Student: How does an antibody grip a helical surface where leucines lie among acidic and basic side chains? Our target is a bacterial bAvd-like domain-containing protein.

Target sequence: MAFYTELPVYKDSYQLVLKVFEETKNFPREYKYTLGQDMKRDALHLLRCIYRANKHQNRVEHLEAFLDELELLKLEIRLCVEMKLISLKRQALLSELLTRIGKQVTGWRNASR

Starting Fv: VH: QVQLVQSGAEVKKPGASVKVSCKASGYTFTNHDINWVRQAPRQGLEWMGMIFPRYNITRYAQKFKDRVTMTRDTSTSTVYMELSSLRSEDTAVYYCARSRMVGFSRALDYWGQGTLVTVSS VL: DIVMTQTPLSLSVTPGQPASISCRSSESLLYSDGNTFLYWYLHKPGQPPQLLIYLVSNRYSGVPDRFSGSGSGTDFTLKISRVEAEDVGVYYCMQNVHFPFTFGGGTKVEIK

Modelled complex:
């Protein structure tokens, strides 16, 4: 069993976390400690799902939880665009990363069935 | 299980305000948008705006921006839509509708029963 | 605002025959995440509107398979393979890719 931090999906998810922290850093105060704080927490939860999926027999369950959290984060990012907290260009860059992560987790879930 | 229950019909005079309530149950209230959609007699559906209760985020269609206010009370799982400076053209059935967050990309999946608001002199 | 244009405005259909409703948007409904944010609703007399189709072509839970959606970009179609009496009502397309969310003008379906 390899360390979970060496998995490609973990590395990509870690990069997503860093980008979420960077994007939320300069949110106006009314959003920084509400939407911004929740986005950071939800992104970090993705890393926990990968850790649990790598360690546990109930791998499929944890990978499905990951995919549910990923959809929540996608919605939060869409809210950010709608509220003009991040640009469409930056959202498009995040979407490329989110899609790559989603494909990796979907493939892992299917191989674990 | 998911249920949206609206307040009863109202009759108002031009220039007055109306406040319609929509009580949600059967899901996590703070995690889904509530939208307001109206239909005037023999007209189509018209989106007025939405509120996301968790962050108290509101968005209004430009047509209503200066006259509509949407609020929520998270302790009672209830949203309110207040429309001011009523005109006869505001006579309509007003619906609240939930946007589903996961799996449907904010489709309007559950609707309240509708509230008839009649504006007449 | 994205304008949603439906044709025809009304249909009178013999029971068991197909029906086809067109919806055209003034802008692409394709979002940067690869989804196309186009929906179909049915408003039956005396009931609130109900969701039929989400994201162009996906049937909502409990919607009969005689309903199908298709299209891309700005051109979309709802088809009913065999119209039944319970299908009577006004059909609306909607977009939620940009605020404000906008509906088409509606297509009334009646039984001949």
């Amino acid at each position: 069993m390899a360390f979970y931090t060496e998995l490609p999906v973990y590395k990509d998810s870690y990069q997503l976390v860093l980008k979420v922290f960077e994007e939320t850093k300069n949110f106006p105060r009314e959003y920084k400690y509400t939407l911004g704080q929740d986005m950071k927490r939800d992104a970090l939860h993705l890393l926990r799902c990968i850790y649990r999926a790598n360690k546990h027999q109930n791998r499929v369950e944890h990978l499905e939880a990951f995919l549910d959290e990923l959809e929540l984060l996608k919605l939060e990012i869409r809210l950010c665009v709608e509220m003009k907290l991040i640009s469409l260009k930056r959202q498009a860059l995040l979407s490329e990363l989110l899609t790559r992560i989603g494909k990796q987790v979907t493939g892992w879930r299917n191989a674990s069935r | 299980q998911v249920q949206l229950v609206q307040s009863g019909a109202e009759v108002k005079k031009p220039g007055a305000s109306v406040k319609v309530s929509c009580k949600a149950s059967g899901y996590t209230f703070t995690n889904h948008d509530i939208n307001w959609v109206r239909q005037a007699p023999r007209q189509g559906l018209e989106w007025m705006g939405m509120i996301f209760p968790r962050y108290n985020i509101t968005r209004y269609a430009q047509k209503f921006k200066d006259r509509v206010t949407m609020t929520r009370d998270t302790s009672t799982s209830t949203v309110y839509m207040e429309l001011s400076s009523l005109r006869s053209e505001d006579t309509a059935v007003y619906y609240c509708a939930r946007s589903r967050m996961v799996g449907f990309s904010r489709a309007l999946d559950y609707w309240g029963q509708g509230t008839l608001v009649t504006v007449s002199s | 605002d994205i304008v949603m244009t439906q044709t025809p405005l009304s249909l009178s259909v013999t029971p068991g025959q197909p029906a086809s409703i067109s919806c055209r948007s003034s802008e692409s409904l394709l979002y940067s995440d690869g989804n196309t944010f186009l929906y179909w609703y049915l408003h039956k007399p005396g009931q609130p509107p109900q969701l039929l189709i989400y994201l162009v072509s996906n049937r909502y839970s409990g919607v009969p398979d005689r309903f199908s959606g298709s299209g891309s970009g700005t051109d979309f179609t709802l088809k009913i393979s065999r119209v039944e009496a319970e299908d009577v009502g006004v059909y609306y397309c909607m977009q939620n890719v940009h605020f404000p969310f906008t509906f088409g003008g509606g297509t009334k379906v009646e039984i001949k």

Tutor: It has to cover the nonpolar side chains while leaving each charge a partner or access to water. All structures and outcomes here are computed, not measured. Numbering is sequential along each chain, and antibody residues are marked VH or VL.

Student: What does VH Y55→D/I57→Y do?

Tutor: The predicted effect is strongly negative. In the starting design, VH Y55 in CDR-H2 lies against target T34, L35 and D38 and hydrogen-bonds to D38, while VH I57 meets target Y31 and M83. The candidate cannot be placed reliably, so its contacts are unknown. The start remains the working design.

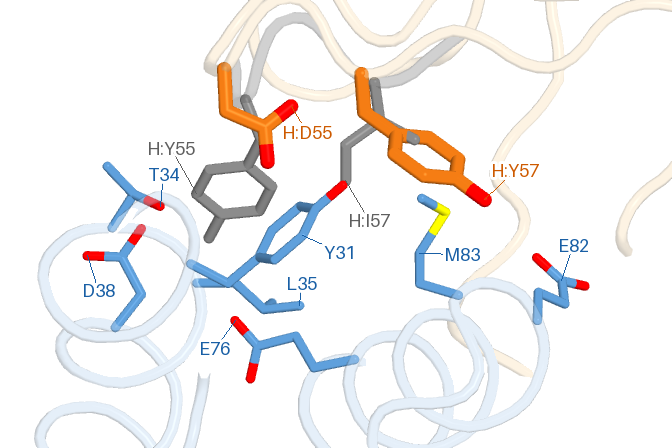
VH Y55→D/I57→Y on the earlier pose near target Y31, D38 and M83, with old side chains gray, new ones orange and target residues blue. Throughout, dashed lines are the polar contacts of just the one model drawn; some don't hold up in repeat predictions, and the text doesn't count them.

Student: And VH R59→W/VL F37→Y?

Tutor: This is predicted to destabilize the complex greatly. VH R59 donates a hydrogen bond to the backbone of target E82, and VL F37 rests against target R78. A bulky indole may fail to reproduce that bond, but no dependable structure emerges, and either mutation could be responsible.

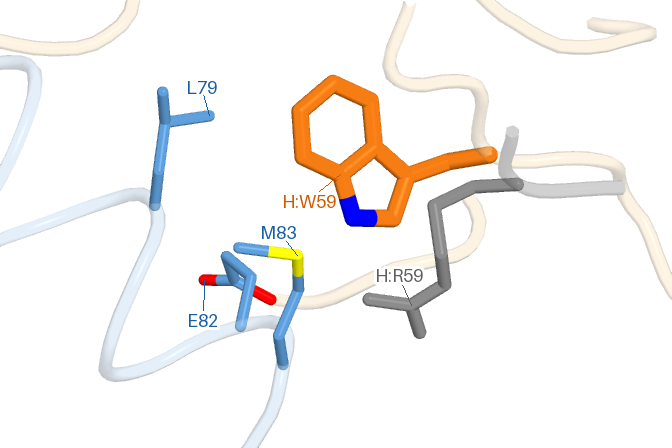
VH R59→W beside target L79, E82 and M83.

Student: What about VH Y55→E alone?

Tutor: Its predicted effect is strongly negative, and the binding geometry is uncertain. Glutamate removes the ring covering target T34 and L35 and the hydroxyl bonded to D38. Lost packing and repulsion between carboxylates are plausible causes, which would also fit the aspartate candidate.

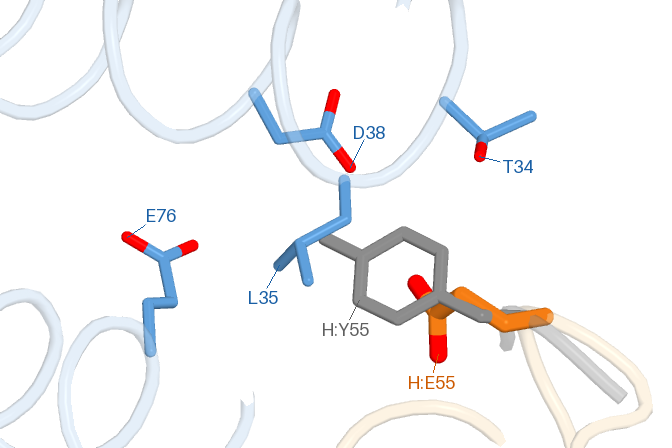
VH Y55→E on the earlier pose, near target T34, L35 and D38.

Student: How does VH R106→M/VL H98→Q fare?

Tutor: It is predicted to stabilize the complex greatly and becomes the working design. VH R106 in CDR-H3 touches target L75 and forms a salt bridge with E82, but sits near the positive R78. Neutral methionine packs against that arginine instead. VL Q98 grazes it, where histidine has no steady contact.

The antibody also shifts: VH N31 and F52 reach target L72, and VH M50 reaches target L79, while losses include the salt bridge from VH R54 to target D38. Relief of repulsion may contribute, but neither mutation is tested alone.

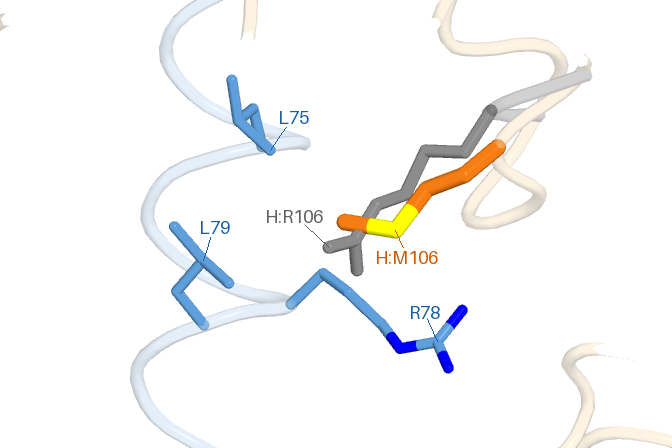
VH R106→M near target L75, R78 and L79, with the old binder overlaid on the new pose.

Student: What follows from VH N56→S?

Tutor: Essentially no change is predicted, and it is not kept. Neither side chain steadily touches the target. VH R54 and Y55 lose their contacts with target E76, apparently at little cost.

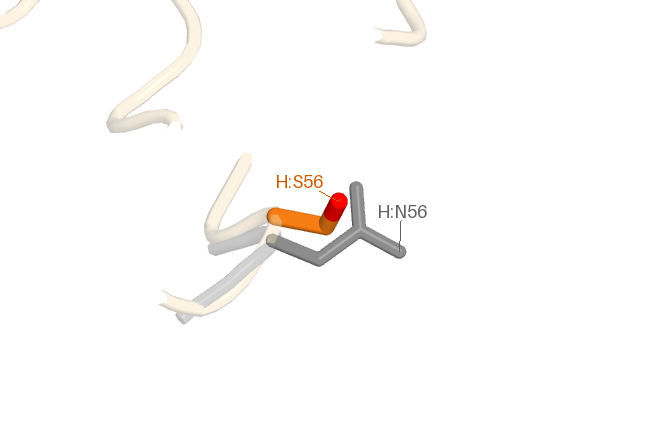
VH N56→S, with no target residue close enough to draw.

Student: And VH M101→R/F104→N?

Tutor: A large destabilization is predicted. VH M101 lies along target E71, K74, L75 and R78, and VH F104 nestles among target K74, I77, R78, Q91, S95 and L98. The new arginine meets target L75 and L79 and pairs with E82, but approaches R78, which the asparagine only skims. Losing the ring's broad packing probably matters, though the pair leaves that open.

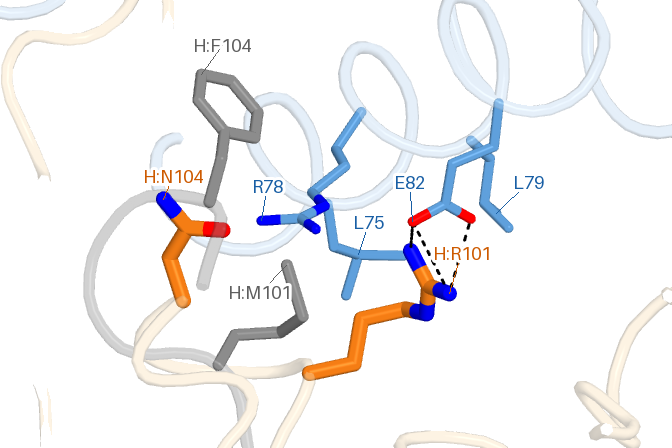
VH M101→R/F104→N near target L75, R78, L79 and E82, with the old binder overlaid on the new pose.

Student: What happens with VH F52→D/M106→V?

Tutor: The predicted effect is strongly negative, with no trustworthy placement. In the working design, VH F52 covers target L72, L75 and L79, and VH M106 leans on target R78. A carboxylate would likely be costly to bury among leucines, and valine may lack methionine's reach.

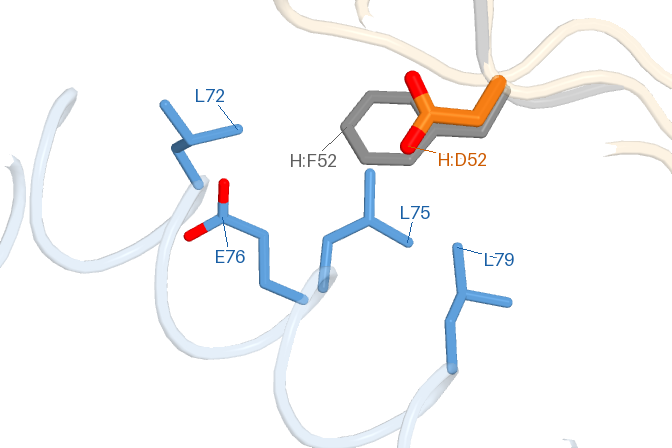
VH F52→D on the earlier pose, near target L72, L75 and L79.

Student: And VH G103→P/S105→T?

Tutor: These are predicted to destabilize the complex severely, leaving its geometry unresolved. VH G103 only brushes target K74, and VH S105 target R78, so contacts explain little. Both flank VH F104, and proline or branched threonine might distort the loop presenting that ring.

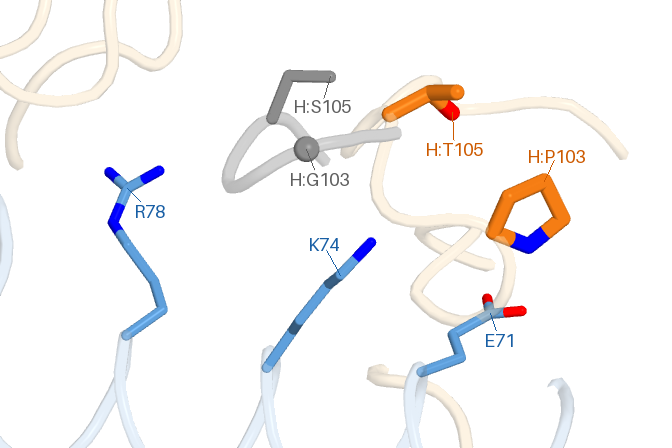
VH G103→P/S105→T on the earlier pose, near target E71, K74 and R78.

Student: What does VH D33→E do?

Tutor: The predicted effect is positive, and it joins the working design. In CDR-H1, aspartate scarcely reaches target L75, whereas glutamate packs against it. The extra methylene seems to supply reach without changing charge. Nearby packing rearranges: VH Y55 gains target L79 as VH M50 loses it, and VH F52 leaves target L72.

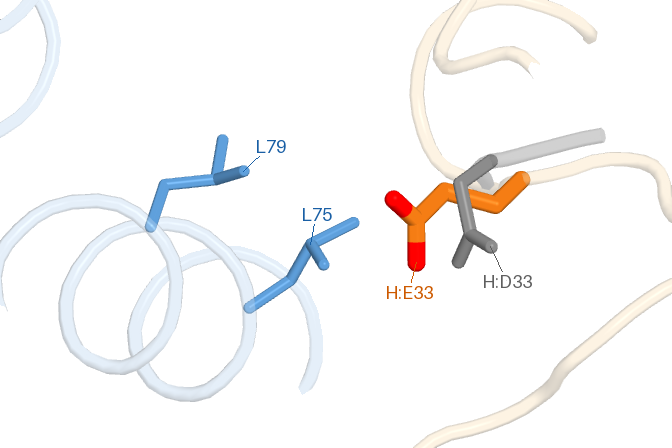
VH D33→E beside target L75 and L79.

Student: How about VL V97→D?

Tutor: It is predicted to destabilize the complex. Both side chains in CDR-L3 make only glancing contact with target R78, so the contacts do not explain the loss. An acid near an arginine does not guarantee a salt bridge.

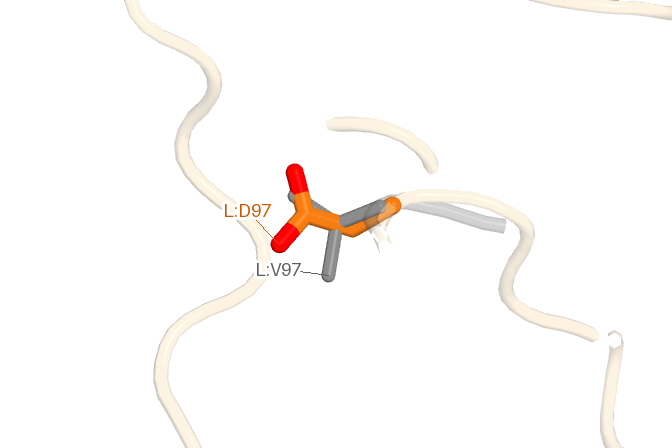
VL V97→D, with no target residue close enough to draw.

Student: And VH F104→Q alone?

Tutor: Here the predicted effect is strongly negative. Glutamine keeps the backbone hydrogen bond to target R78 and adds a hydrogen bond to Q91, yet gives up packing with K74, I77, S95 and L98. The new polar bond apparently cannot repay the loss of a broad nonpolar surface.

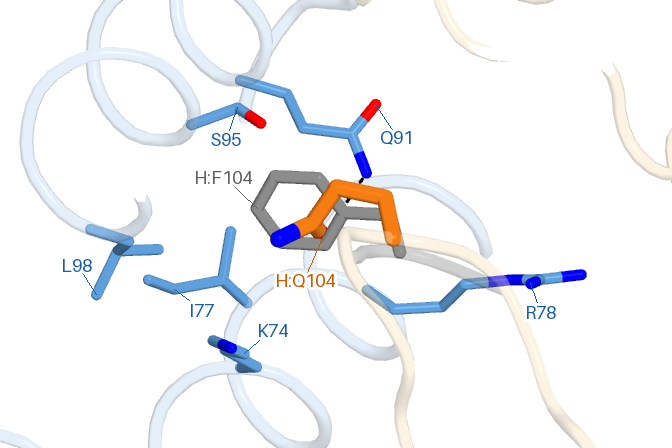
VH F104→Q among target K74, I77, R78, Q91, S95 and L98.

Student: What comes of VH Y55→R/M101→Y?

Tutor: The prediction is about level, so the working design stays. VH R55 trades tyrosine's hydrogen bond to target D38 for a salt bridge and touches T34, but loses L35 and L79 and nears the positive R41. VH Y101 preserves methionine's packing partners and backbone bond to target E71. Both may be tolerated, or their effects may cancel.

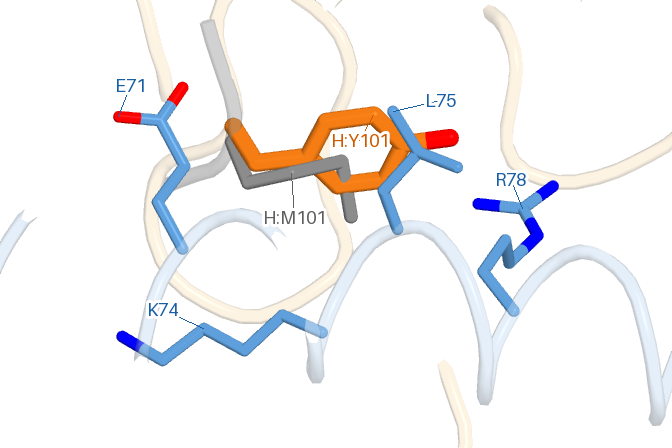
VH M101→Y beside target E71, K74, L75 and R78.

Student: And VH I57→L/M106→R?

Tutor: This pair is predicted to stabilize the complex and is carried forward. VH L57 contacts target L79, where isoleucine contacts M83. The restored VH R106 pairs with target E82 despite nearby R78, while VH R59 loses its bridge to that glutamate. Target R78 gains packing from VH F104 and a hydrogen bond from VL Y31, and VH R100 settles against target E71.

So one favorable pair removes this arginine and another restores it. Its value may depend on its surroundings, or the partner mutations may drive the gains.

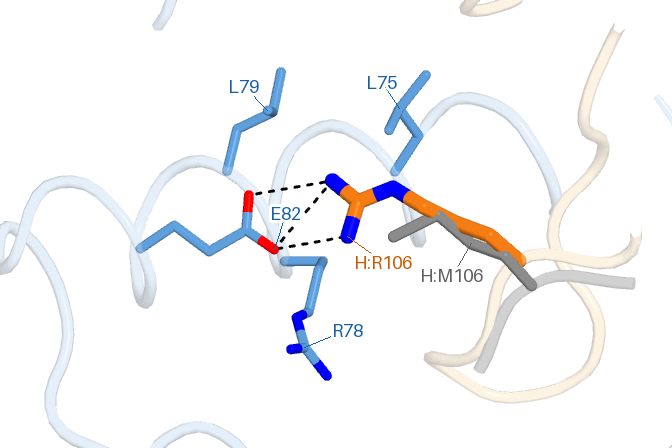
VH M106→R beside target L75, R78, L79 and E82.

Student: What about VH Y55→A/F104→E?

Tutor: The predicted effect is large and negative. VH A55 keeps target L35 but loses T34 and the hydrogen bond to D38. VH E104 abandons the phenylalanine's site and merely grazes target E71. Salt bridges to target D38 and E71 also disappear. Stripping both rings probably costs too much packing.

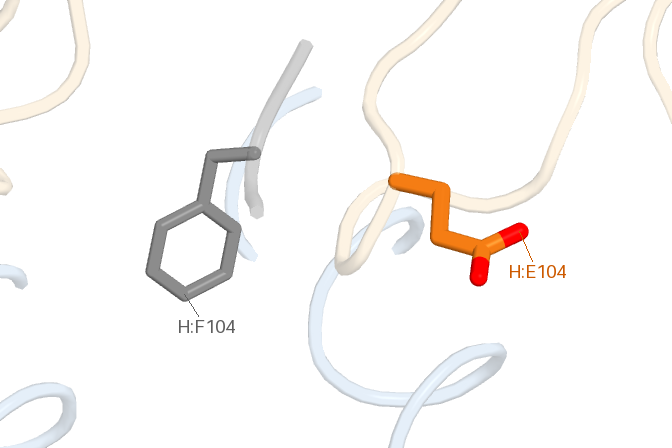
VH F104→E with the old binder overlaid on the new pose and no target residue close enough to draw.

Student: And VH R100→N/VL Y31→R?

Tutor: They are predicted to destabilize the complex sharply, and the new contacts cannot be assigned. VH R100 forms a salt bridge with target E71, which neutral asparagine cannot. VL Y31 in CDR-L1 hydrogen-bonds to target R78 and Q91 and touches L88; an arginine there might be repelled by target R78.

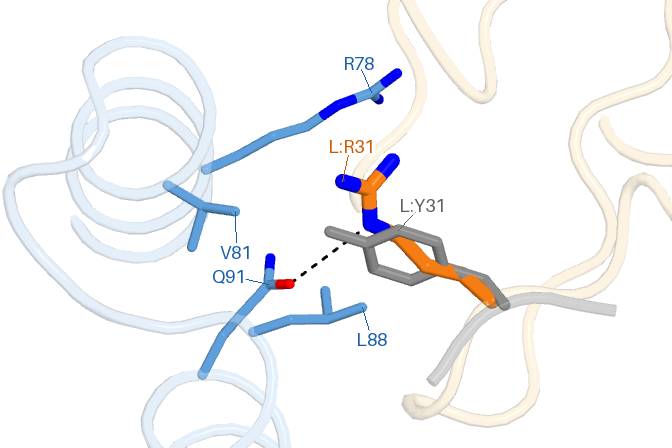
VL Y31→R near target R78, V81, L88 and Q91.

Student: What does VH L57→M do?

Tutor: Its predicted effect is roughly neutral, so leucine stays. Methionine retains the contact with target L79 and adds M83, but touching more of the target brings no evident benefit here.

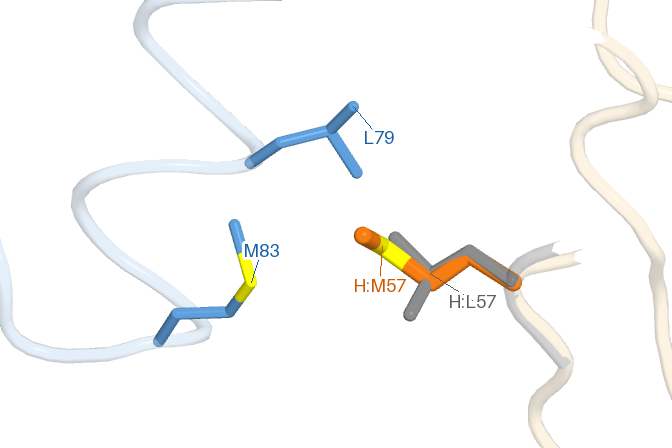
VH L57→M beside target L79 and M83.

Student: Which design comes out best overall?

Tutor: The one carrying VH D33→E/I57→L and VL H98→Q, with a confidently modelled interface and a predicted complex far more stable than the start.

Its sequence: VH: QVQLVQSGAEVKKPGASVKVSCKASGYTFTNHEINWVRQAPRQGLEWMGMIFPRYNLTRYAQKFKDRVTMTRDTSTSTVYMELSSLRSEDTAVYYCARSRMVGFSRALDYWGQGTLVTVSS VL: DIVMTQTPLSLSVTPGQPASISCRSSESLLYSDGNTFLYWYLHKPGQPPQLLIYLVSNRYSGVPDRFSGSGSGTDFTLKISRVEAEDVGVYYCMQNVQFPFTFGGGTKVEIK

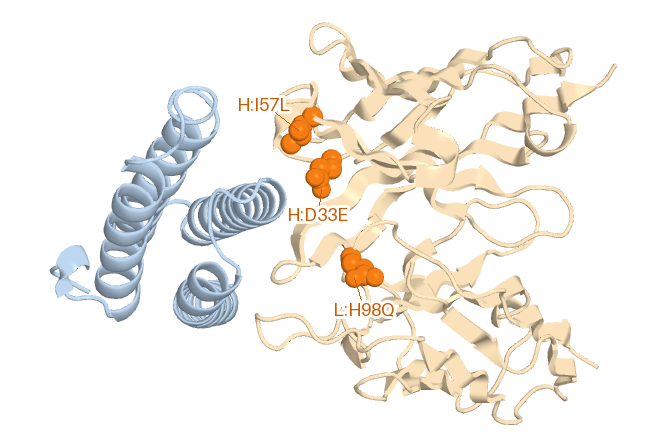
The final complex, with the target pale blue, the binder pale orange and side chains that differ from the start as orange spheres.

Student: So what does this target want from a binder?

Tutor: The predictions favor broad nonpolar packing bordered by matched polar groups. That means an aromatic ring at VH 104 against target I77 and L98, another at VH 52 over target L75 and L79, and a large uncharged side chain at VH 101. Glutamate at VH 33 reaches target L75, and leucine or methionine suits VH 57. Around these, VH Y55 and VL Y31 combine packing with hydrogen bonds, while VH R54, R100 and R106 pair with target D38, E71 and E82 respectively. Several of these preferences rest only on paired mutations or modelled contacts.

The predictions disfavor acids at VH 55 and VL 97 and polar replacements at VH 104. With less certainty, they also argue against putting charge on the target's leucines or stiffening the loop around VH F104.